Researcher: The target is bacterial ScpB, a subunit of the SMC-Scp complex.

Target sequence: MSKTIKTLTALLMISDGPESKKSLCEKFEIDNEELESLISEINNSFQENNYGFYIKTTSNNIDLCIVDDVNKELSDKLPESVLKGLSTPALETLAIIAYEQPVTKLKISEIRGVDSDSSIKTLESRGLIEKGGELEIPGGPILYKTTELFLQKMGIGNLEDLPRIGSLFEIKEEE

Starting binder: SLYYIAEYEEQKEQWKELFEALKRAPLRYHSNFSEKKKKKIEEMIDEMYEEIVKMLKKKLKEKLQ

This is the structural model for those sequences.
């Protein structure tokens, strides 16, 4: 029991994200009720000893997380969302550009069904999108793309790292 | 390591927020699609999110080494 607690907490510390309850039950040869009991015991110990982390559970997963109080104290030193304060229209516009870039304002507006000028100006002012060139014709429409700031803050190194499942807006009604 | 973990969690939430916003546009754009086809589009977007989270986890693991 005490060795299981040591191994479980160490595993969660080195894990690259949430762990499956099913996987943990198999690894430790225990059922879900026993796992939940261990988690409760561990969290009580963390709280009693004033640690800055706890085990968060969902229906299928568990994860080692930072306690909210500590998270607030560290907020000056921790990253803030680059999307903070964006309206729903701005978020939708950003999502379309991120996946359809390089893309014109006309195409964005066509996809959204409404004018996108205000959203584009907001995203440009936040440094999240930029003009990515023009069509190779005189008077050609401006093409928009995401910025290096967007890529960096979203945790991707190259636009090519985005999963390719085809264009969401060029899908034909197939049989 | 705490900074890298907090960075990962923030990046994951940012992508979740973005892809939820993304779902609205293709469903509206393809309003004529059957409900089965619209559900498939939502599943495609969910798969995109899963793949990005997987990539973010890999990068976090490399940073913690």
């Amino acid at each position: 029991m005490s060795k299981t607690i040591k191994t479980l907490t160490a595993l969660l510390m080195i894990s690259d994200g949430p762990e499956s309850k099913k996987s943990l039950c198999e690894k430790f040869e225990i059922d879900n009720e026993e796992l939940e009991s261990l988690i409760s015991e561990i969290n009580n110990s963390f709280q009693e000893n004033n640690y800055g982390f706890y085990i968060k559970t969902t229906s299928n997963n568990i994860d080692l997380c930072i306690v909210d109080d500590v998270n607030k104290e560290l907020s000056d030193k921790l990253p803030e969302s680059v999307l903070k304060g964006l309206s729903t229209p701005a978020l939708e516009t950003l999502a379309i550009i991120a996946y359809e870039q390089p893309v014109t304002k006309l195409k964005i507006s066509e996809i959204r069904g409404v004018d996108s000028d205000s959203s584009i100006k907001t995203l440009e002012s936040r440094g999240l999108i930029e003009k990515g060139g023009e069509l190779e014709i005189p008077g050609g429409p401006i093409l928009y793309k995401t910025t290096e700031l967007f890529l960096q803050k979203m945790g991707i190194g190259n636009l090519e790292d985005l999963p390719r499942i085809g264009s969401l807006f060029e899908i034909k009604e197939e049989e | 390591s705490l900074y890298y973990i907090a960075e990962y969690e923030e990046q994951k939430e940012q992508w979740k927020e973005l892809f939820e916003a993304l779902k609205r546009a293709p469903l509206r754009y393809h309003s004529n699609f059957s409900e089965k086809k619209k559900k498939k589009i939502e599943e495609m977007i969910d798969e995109m999110y899963e793949e990005i989270v997987k990539m973010l986890k890999k990068k976090l693991k490399e940073k913690l080494q």

None of these binders has been made or tested, so the structures and the effects on binding are all predictions.

The first trial is W15→A in the binder's first helix. The tryptophan packs against target F150, M154, I156 and L162 and hydrogen-bonds to the M154 backbone. What happens?

Modeller: Predicted binding is weaker. Alanine only grazes target M154, probably leaving a hydrophobic patch uncovered, and it has no ring NH to donate a hydrogen bond. The starting design remains the running best.

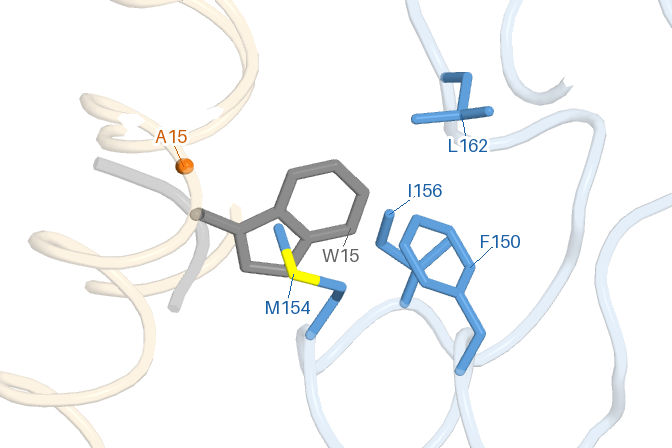
W15→A beside target F150, M154, I156 and L162, with the old side chain gray, the new one orange and target residues blue. Here and below, any dashes link polar atoms that lie close in one sampled model; the text counts only contacts that most of the models share.

Researcher: What about Q11→T with L56→Y? Binder Q11 lies against target M154 and G155, and L56, in the second helix, against G155.

Modeller: The pair is strongly disfavored by the calculation and is dropped. Tyrosine hydrogen-bonds to the backbone of target M154 and G155, but threonine hardly reaches them. Either the shorter threonine or the bulkier tyrosine could be responsible.

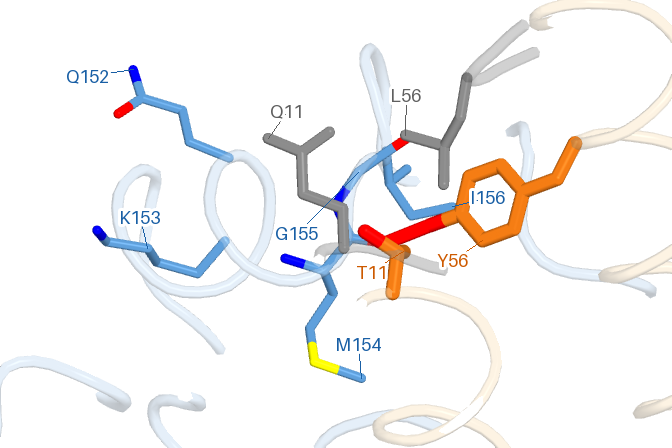
Q11→T and L56→Y near target M154 and G155.

Researcher: Next come L18→F and K37→S. Binder L18 contacts target L94, A95 and F150, while K37 only brushes the target's tail, I171 to E174.

Modeller: Together they are predicted to be advantageous, and both enter the running best. Phenylalanine keeps the leucine's partners and adds target A98, Y99 and M154, plausibly filling the hydrophobic site more completely. Serine hydrogen-bonds to target E173. The credit can't be divided between them.

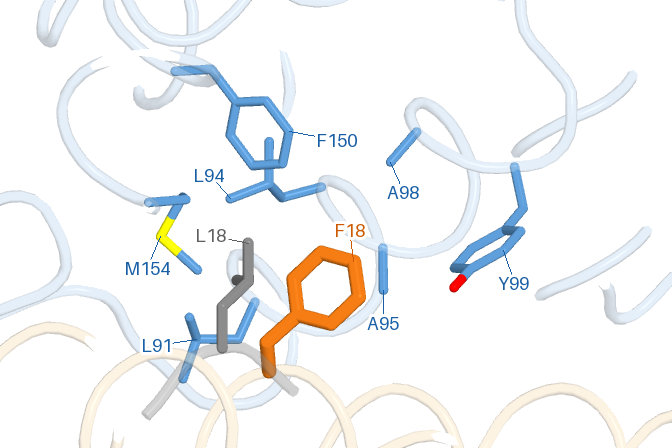
L18→F among target L94, A95, A98, Y99, F150 and M154.

Researcher: And L22→M with M44→E? Binder L22 rests on target A95, Y99 and L168, and M44 has only glancing contact with L168 and I171.

Modeller: That variant is expected to be a weaker binder, so it is set aside. Methionine trades target L168 for F169, glutamate makes little contact, and binder H30 loses its hydrogen bond to the L168 backbone. A looser hold on the target's tail may be the cost.

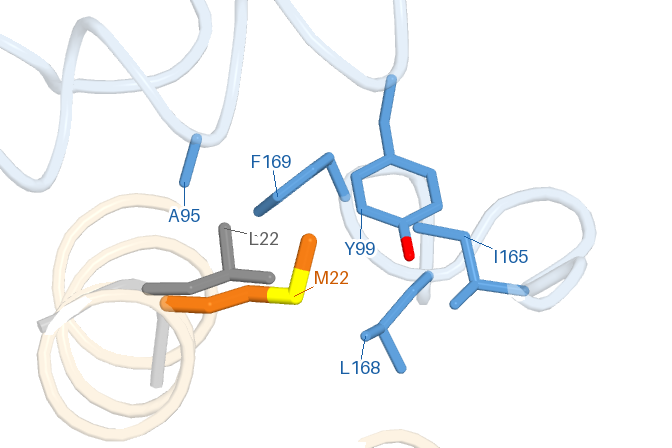
L22→M near target A95, Y99, L168 and F169, with the old binder laid onto the new pose.

Researcher: How does L56→I do alone? The binder's leucine sits against target G155.

Modeller: The modelled interaction gets weaker, and leucine stays. Isoleucine scarcely meets target M154 and G155, and binder K59 loses its hydrogen bond to the G155 backbone. Branching close to the main chain may fit this spot poorly.

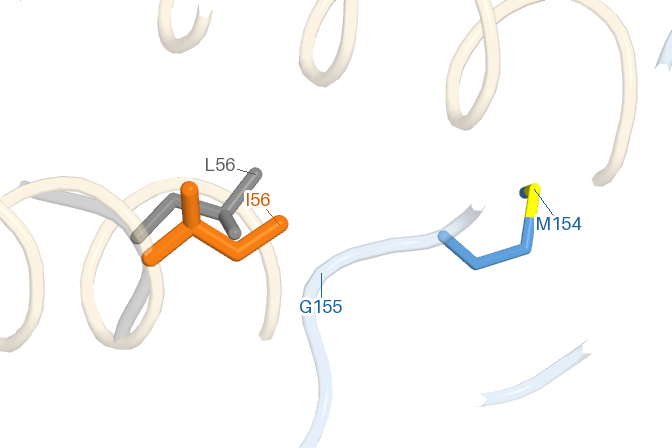
L56→I beside target M154 and G155, with the old binder laid onto the new pose.

Researcher: Now take S1→I and K59→D. Binder S1 has no lasting contact with the target, and K59 makes that bond to G155.

Modeller: This is predicted to be damaging, and neither is kept. Isoleucine also stays clear of the target, while aspartate loses the bond. I suspect the aspartate, which cannot donate to a backbone carbonyl as lysine can, but the edits aren't separated.

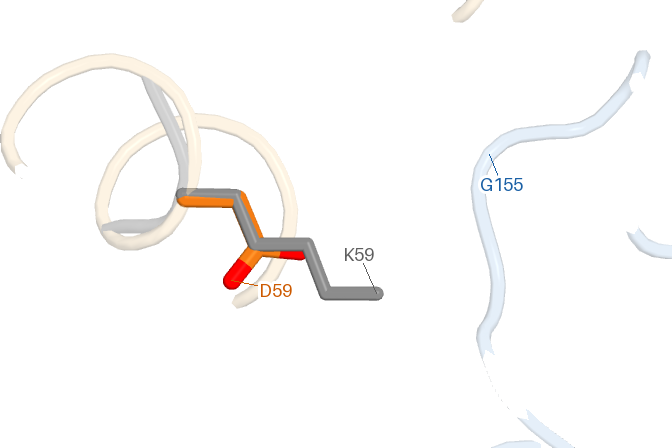
K59→D next to target G155, with the old binder laid onto the new pose.

Researcher: What of E10→T with H30→Y? Binder E10 hydrogen-bonds to target S81, and H30 touches F169 and bonds to the L168 backbone.

Modeller: Predicted binding is stronger, making this the running best. Threonine still touches target S81, without the hydrogen bond. Tyrosine lies against target F169 and I171 and bonds to the backbone from L168 through I171. That broader hold on the tail is a plausible reason, though threonine may contribute.

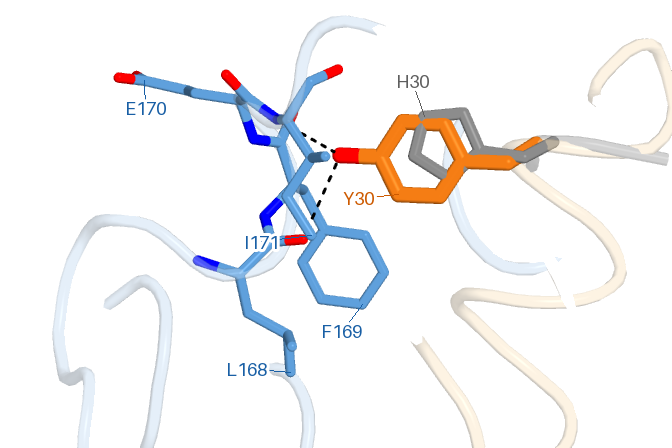
H30→Y along target L168, F169, E170 and I171, with the old binder laid onto the new pose.

Researcher: Consider P26→E and L56→K. Binder P26 contacts target F169, and L56 contacts G155.

Modeller: They are predicted to be tolerated, with no clear gain, so the running best stands. Glutamate adds target L168, and lysine both packs against G155 and bonds to its backbone. A few contacts elsewhere disappear, perhaps offsetting these.

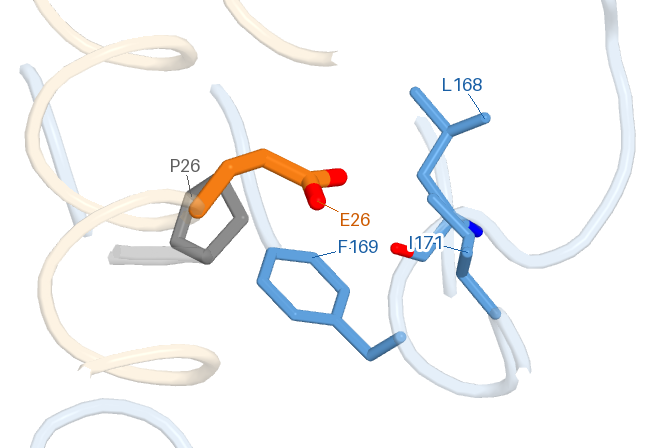
P26→E beside target L168, F169 and I171.

Researcher: What does I52→H do? This isoleucine in the binder's second helix nestles against target L162 and P163.

Modeller: The modelled interaction gets much weaker, and the edit is discarded. Histidine keeps target P163 but loses L162, and binder F18 slips off target L94. A flat, polar ring probably suits this nonpolar spot badly and disturbs the surrounding packing.

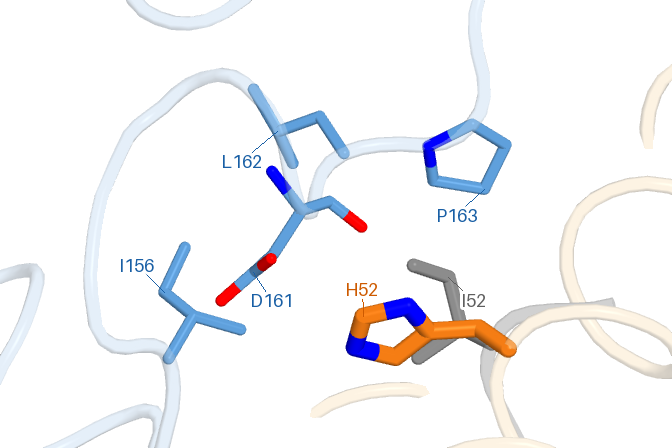
I52→H near target I156, D161, L162 and P163.

Researcher: Then there are A25→Y and F33→W. Binder A25 touches target E92, I96 and F169, and F33, in the loop between the helices, touches I171 and E173.

Modeller: The calculation disfavors them, so they aren't carried forward. Tyrosine exchanges target E92 for I111, and tryptophan adds K172. Binder P26, Y29 and Y30 all stop packing against target F169, which suggests that the large tyrosine crowds out its neighbors.

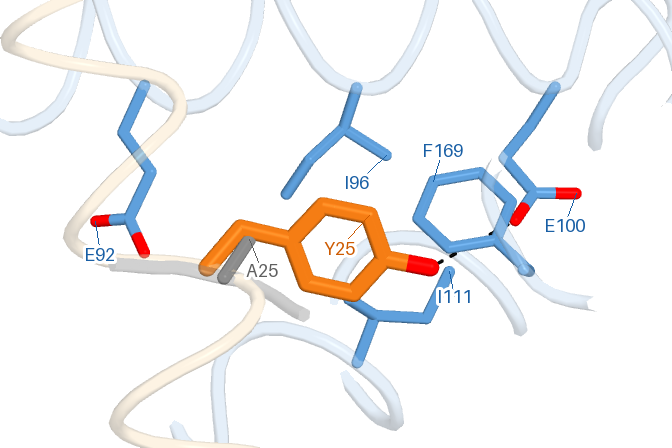
A25→Y among target E92, I96, E100, I111 and F169.

Researcher: How about Y29→W with S37→K? Binder Y29 leans on target I111 and F169, and S37 hydrogen-bonds to E173.

Modeller: Expect a weaker binder, leaving the running best as it is. Tryptophan keeps the same partners, while the restored lysine gives up target E173 for I171 and the K172 backbone. Binder R28 also loses its salt bridge to target E92. The lost glutamate contacts may matter, but either edit could be at fault.

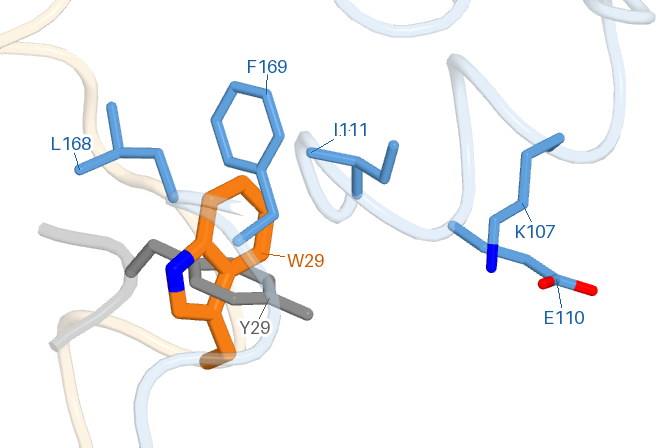
Y29→W near target K107, E110, I111, L168 and F169.

Researcher: The next pair is W15→I and S34→K. Binder W15 now covers target M154, I156 and L162 and bonds to the M154 backbone, while S34, in the loop, hydrogen-bonds to E173.

Modeller: Predicted binding is far weaker, and both are dropped. Isoleucine touches only target M154, and lysine finds no stable partner. As with alanine, hydrophobicity alone seems unable to replace the tryptophan, and losing the serine's bonds may add to the cost.

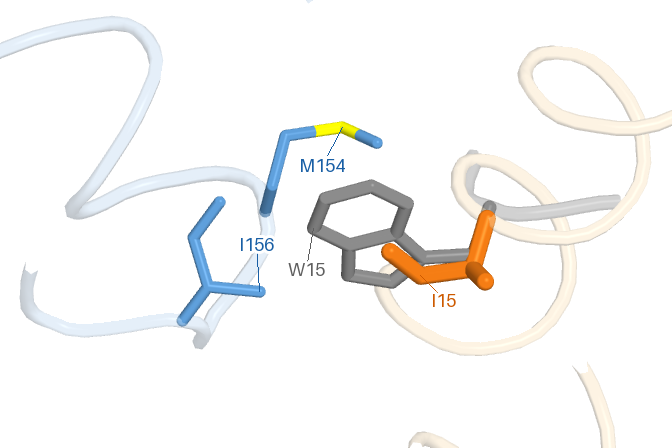
W15→I beside target M154 and I156, with the old binder laid onto the new pose.

Researcher: And Q14→Y with F18→D? Binder Q14 hydrogen-bonds to target S81 and the backbone of V82 and K153, while F18 occupies the site around target L94, A95 and F150.

Modeller: These are predicted to be severely damaging and are not kept. The variant has no reliable placement on the target, so its contacts can't be described. Burying a charge among hydrophobic residues is probably costly, and tyrosine is unlikely to reproduce the glutamine's bonds.

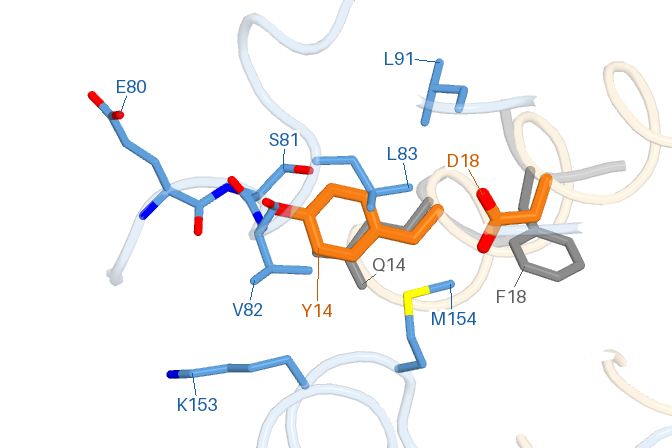
F18→D and Q14→Y near target S81, V82, L83, L91, K153 and M154, with the variant laid onto the earlier design's pose.

Researcher: What if F33→W comes with K61→R? Binder F33 contacts target I171 and E173, and K61 bonds to the backbone of target I14.

Modeller: Predicted binding is about the same, so the running best holds. Tryptophan again adds target K172, and arginine keeps the bond while packing against I14. Since tryptophan is accommodated here, A25→Y becomes the likelier cause of the earlier loss.

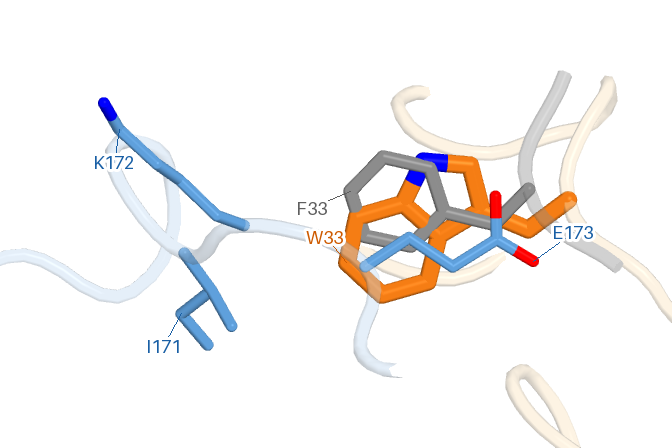
F33→W beside target I171, K172 and E173.

Researcher: How does Y29→Q fare? The binder's tyrosine rests against target I111 and F169.

Modeller: It is predicted to be tolerated, but isn't adopted. Glutamine lets go of target I111, keeps F169 and hydrogen-bonds to its backbone. The polar contact may compensate for the lost packing, so a ring seems optional here.

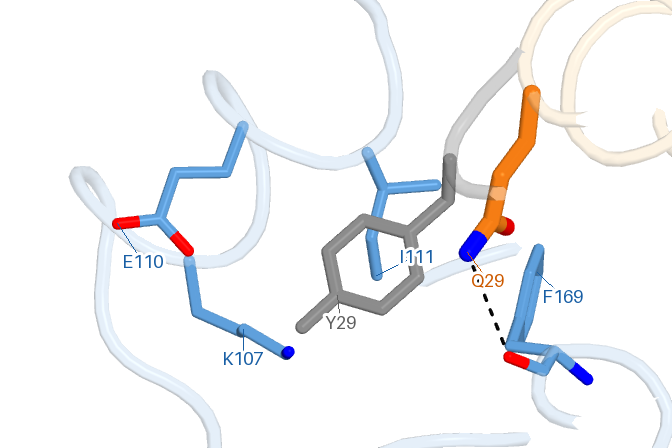
Y29→Q near target K107, E110, I111 and F169.

Researcher: What about E9→D? Binder E9 only skims target I66 and N71.

Modeller: The modelled interaction is essentially unchanged, and glutamate stays. Aspartate just grazes target N71. Shortening a side chain at the rim while keeping its charge presumably alters little.

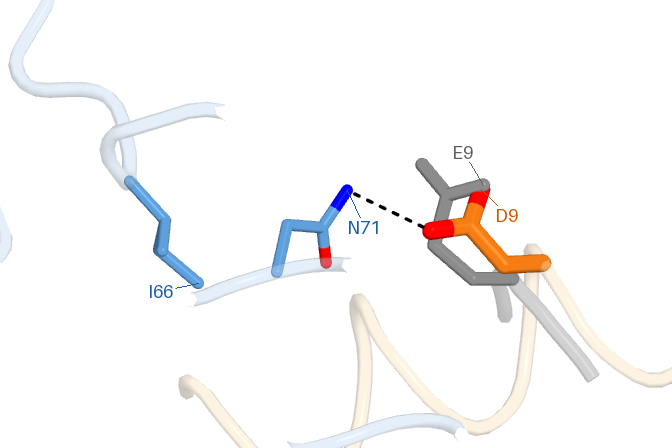
E9→D near target I66 and N71.

Researcher: And P26→L? The proline, in the binder's first helix, touches target F169.

Modeller: The calculation favors it, and it joins the running best. Leucine packs against target L168 as well as F169. Glutamate reached the same residues without a net gain, though alongside L56→K, so a nonpolar side chain may matter more than simply removing proline from the helix.

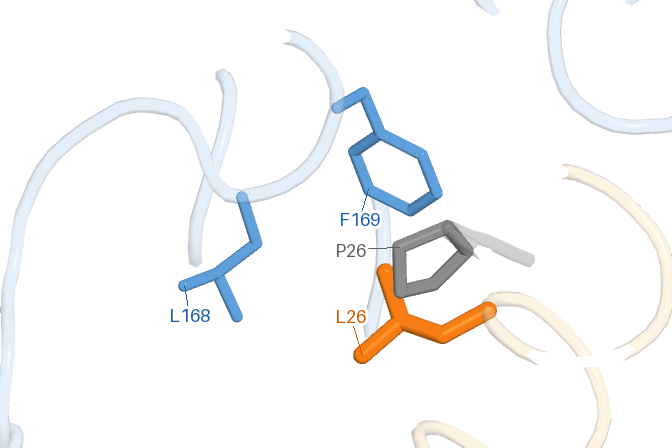
P26→L against target L168 and F169.

Researcher: Which design is best overall?

Modeller: The one carrying E10→T, L18→F, P26→L, H30→Y and K37→S. It is expected to be a much stronger binder than the start, and its interface is predicted with confidence.

Final binder: SLYYIAEYETQKEQWKEFFEALKRALLRYYSNFSEKSKKKIEEMIDEMYEEIVKMLKKKLKEKLQ

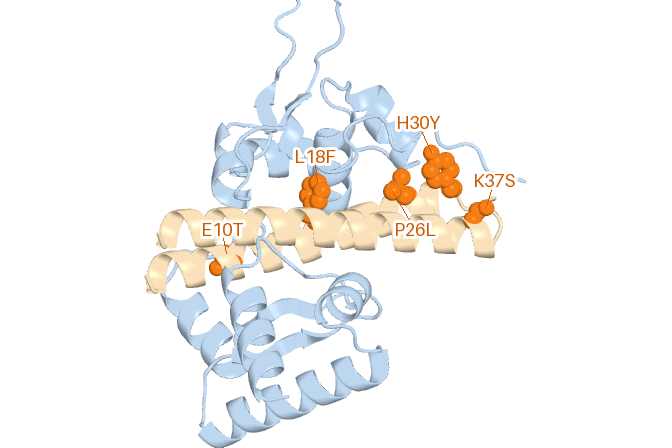
The final complex, with the target pale blue, the binder pale orange and the side chains that differ from the start as orange spheres.

Researcher: So what does this target want from a binder?

Modeller: The predictions favor a hydrophobic center, with binder W15 on target M154, I156 and L162, F18 against L94, A95, A98, Y99 and F150, and I52 by P163. Tryptophan and isoleucine each have support from single edits, whereas phenylalanine's comes from pairs.

Along the target's tail, they favor binder L26 against L168 and F169. With less certainty, they also favor Y30 bonding to the tail's backbone and serines at binder positions 34 and 37 meeting target E173. The best design also retains hydrogen bonds from binder Q14 to target S81, V82 and K153, and from binder K59 to target G155. Binder positions 9, 29, 33 and 61 appear to allow some variation.

The calculations argue against smaller residues at binder position 15, histidine at 52 and isoleucine at 56. Paired edits also caution against an acidic residue at 18 or 59 and a bulky one at 25.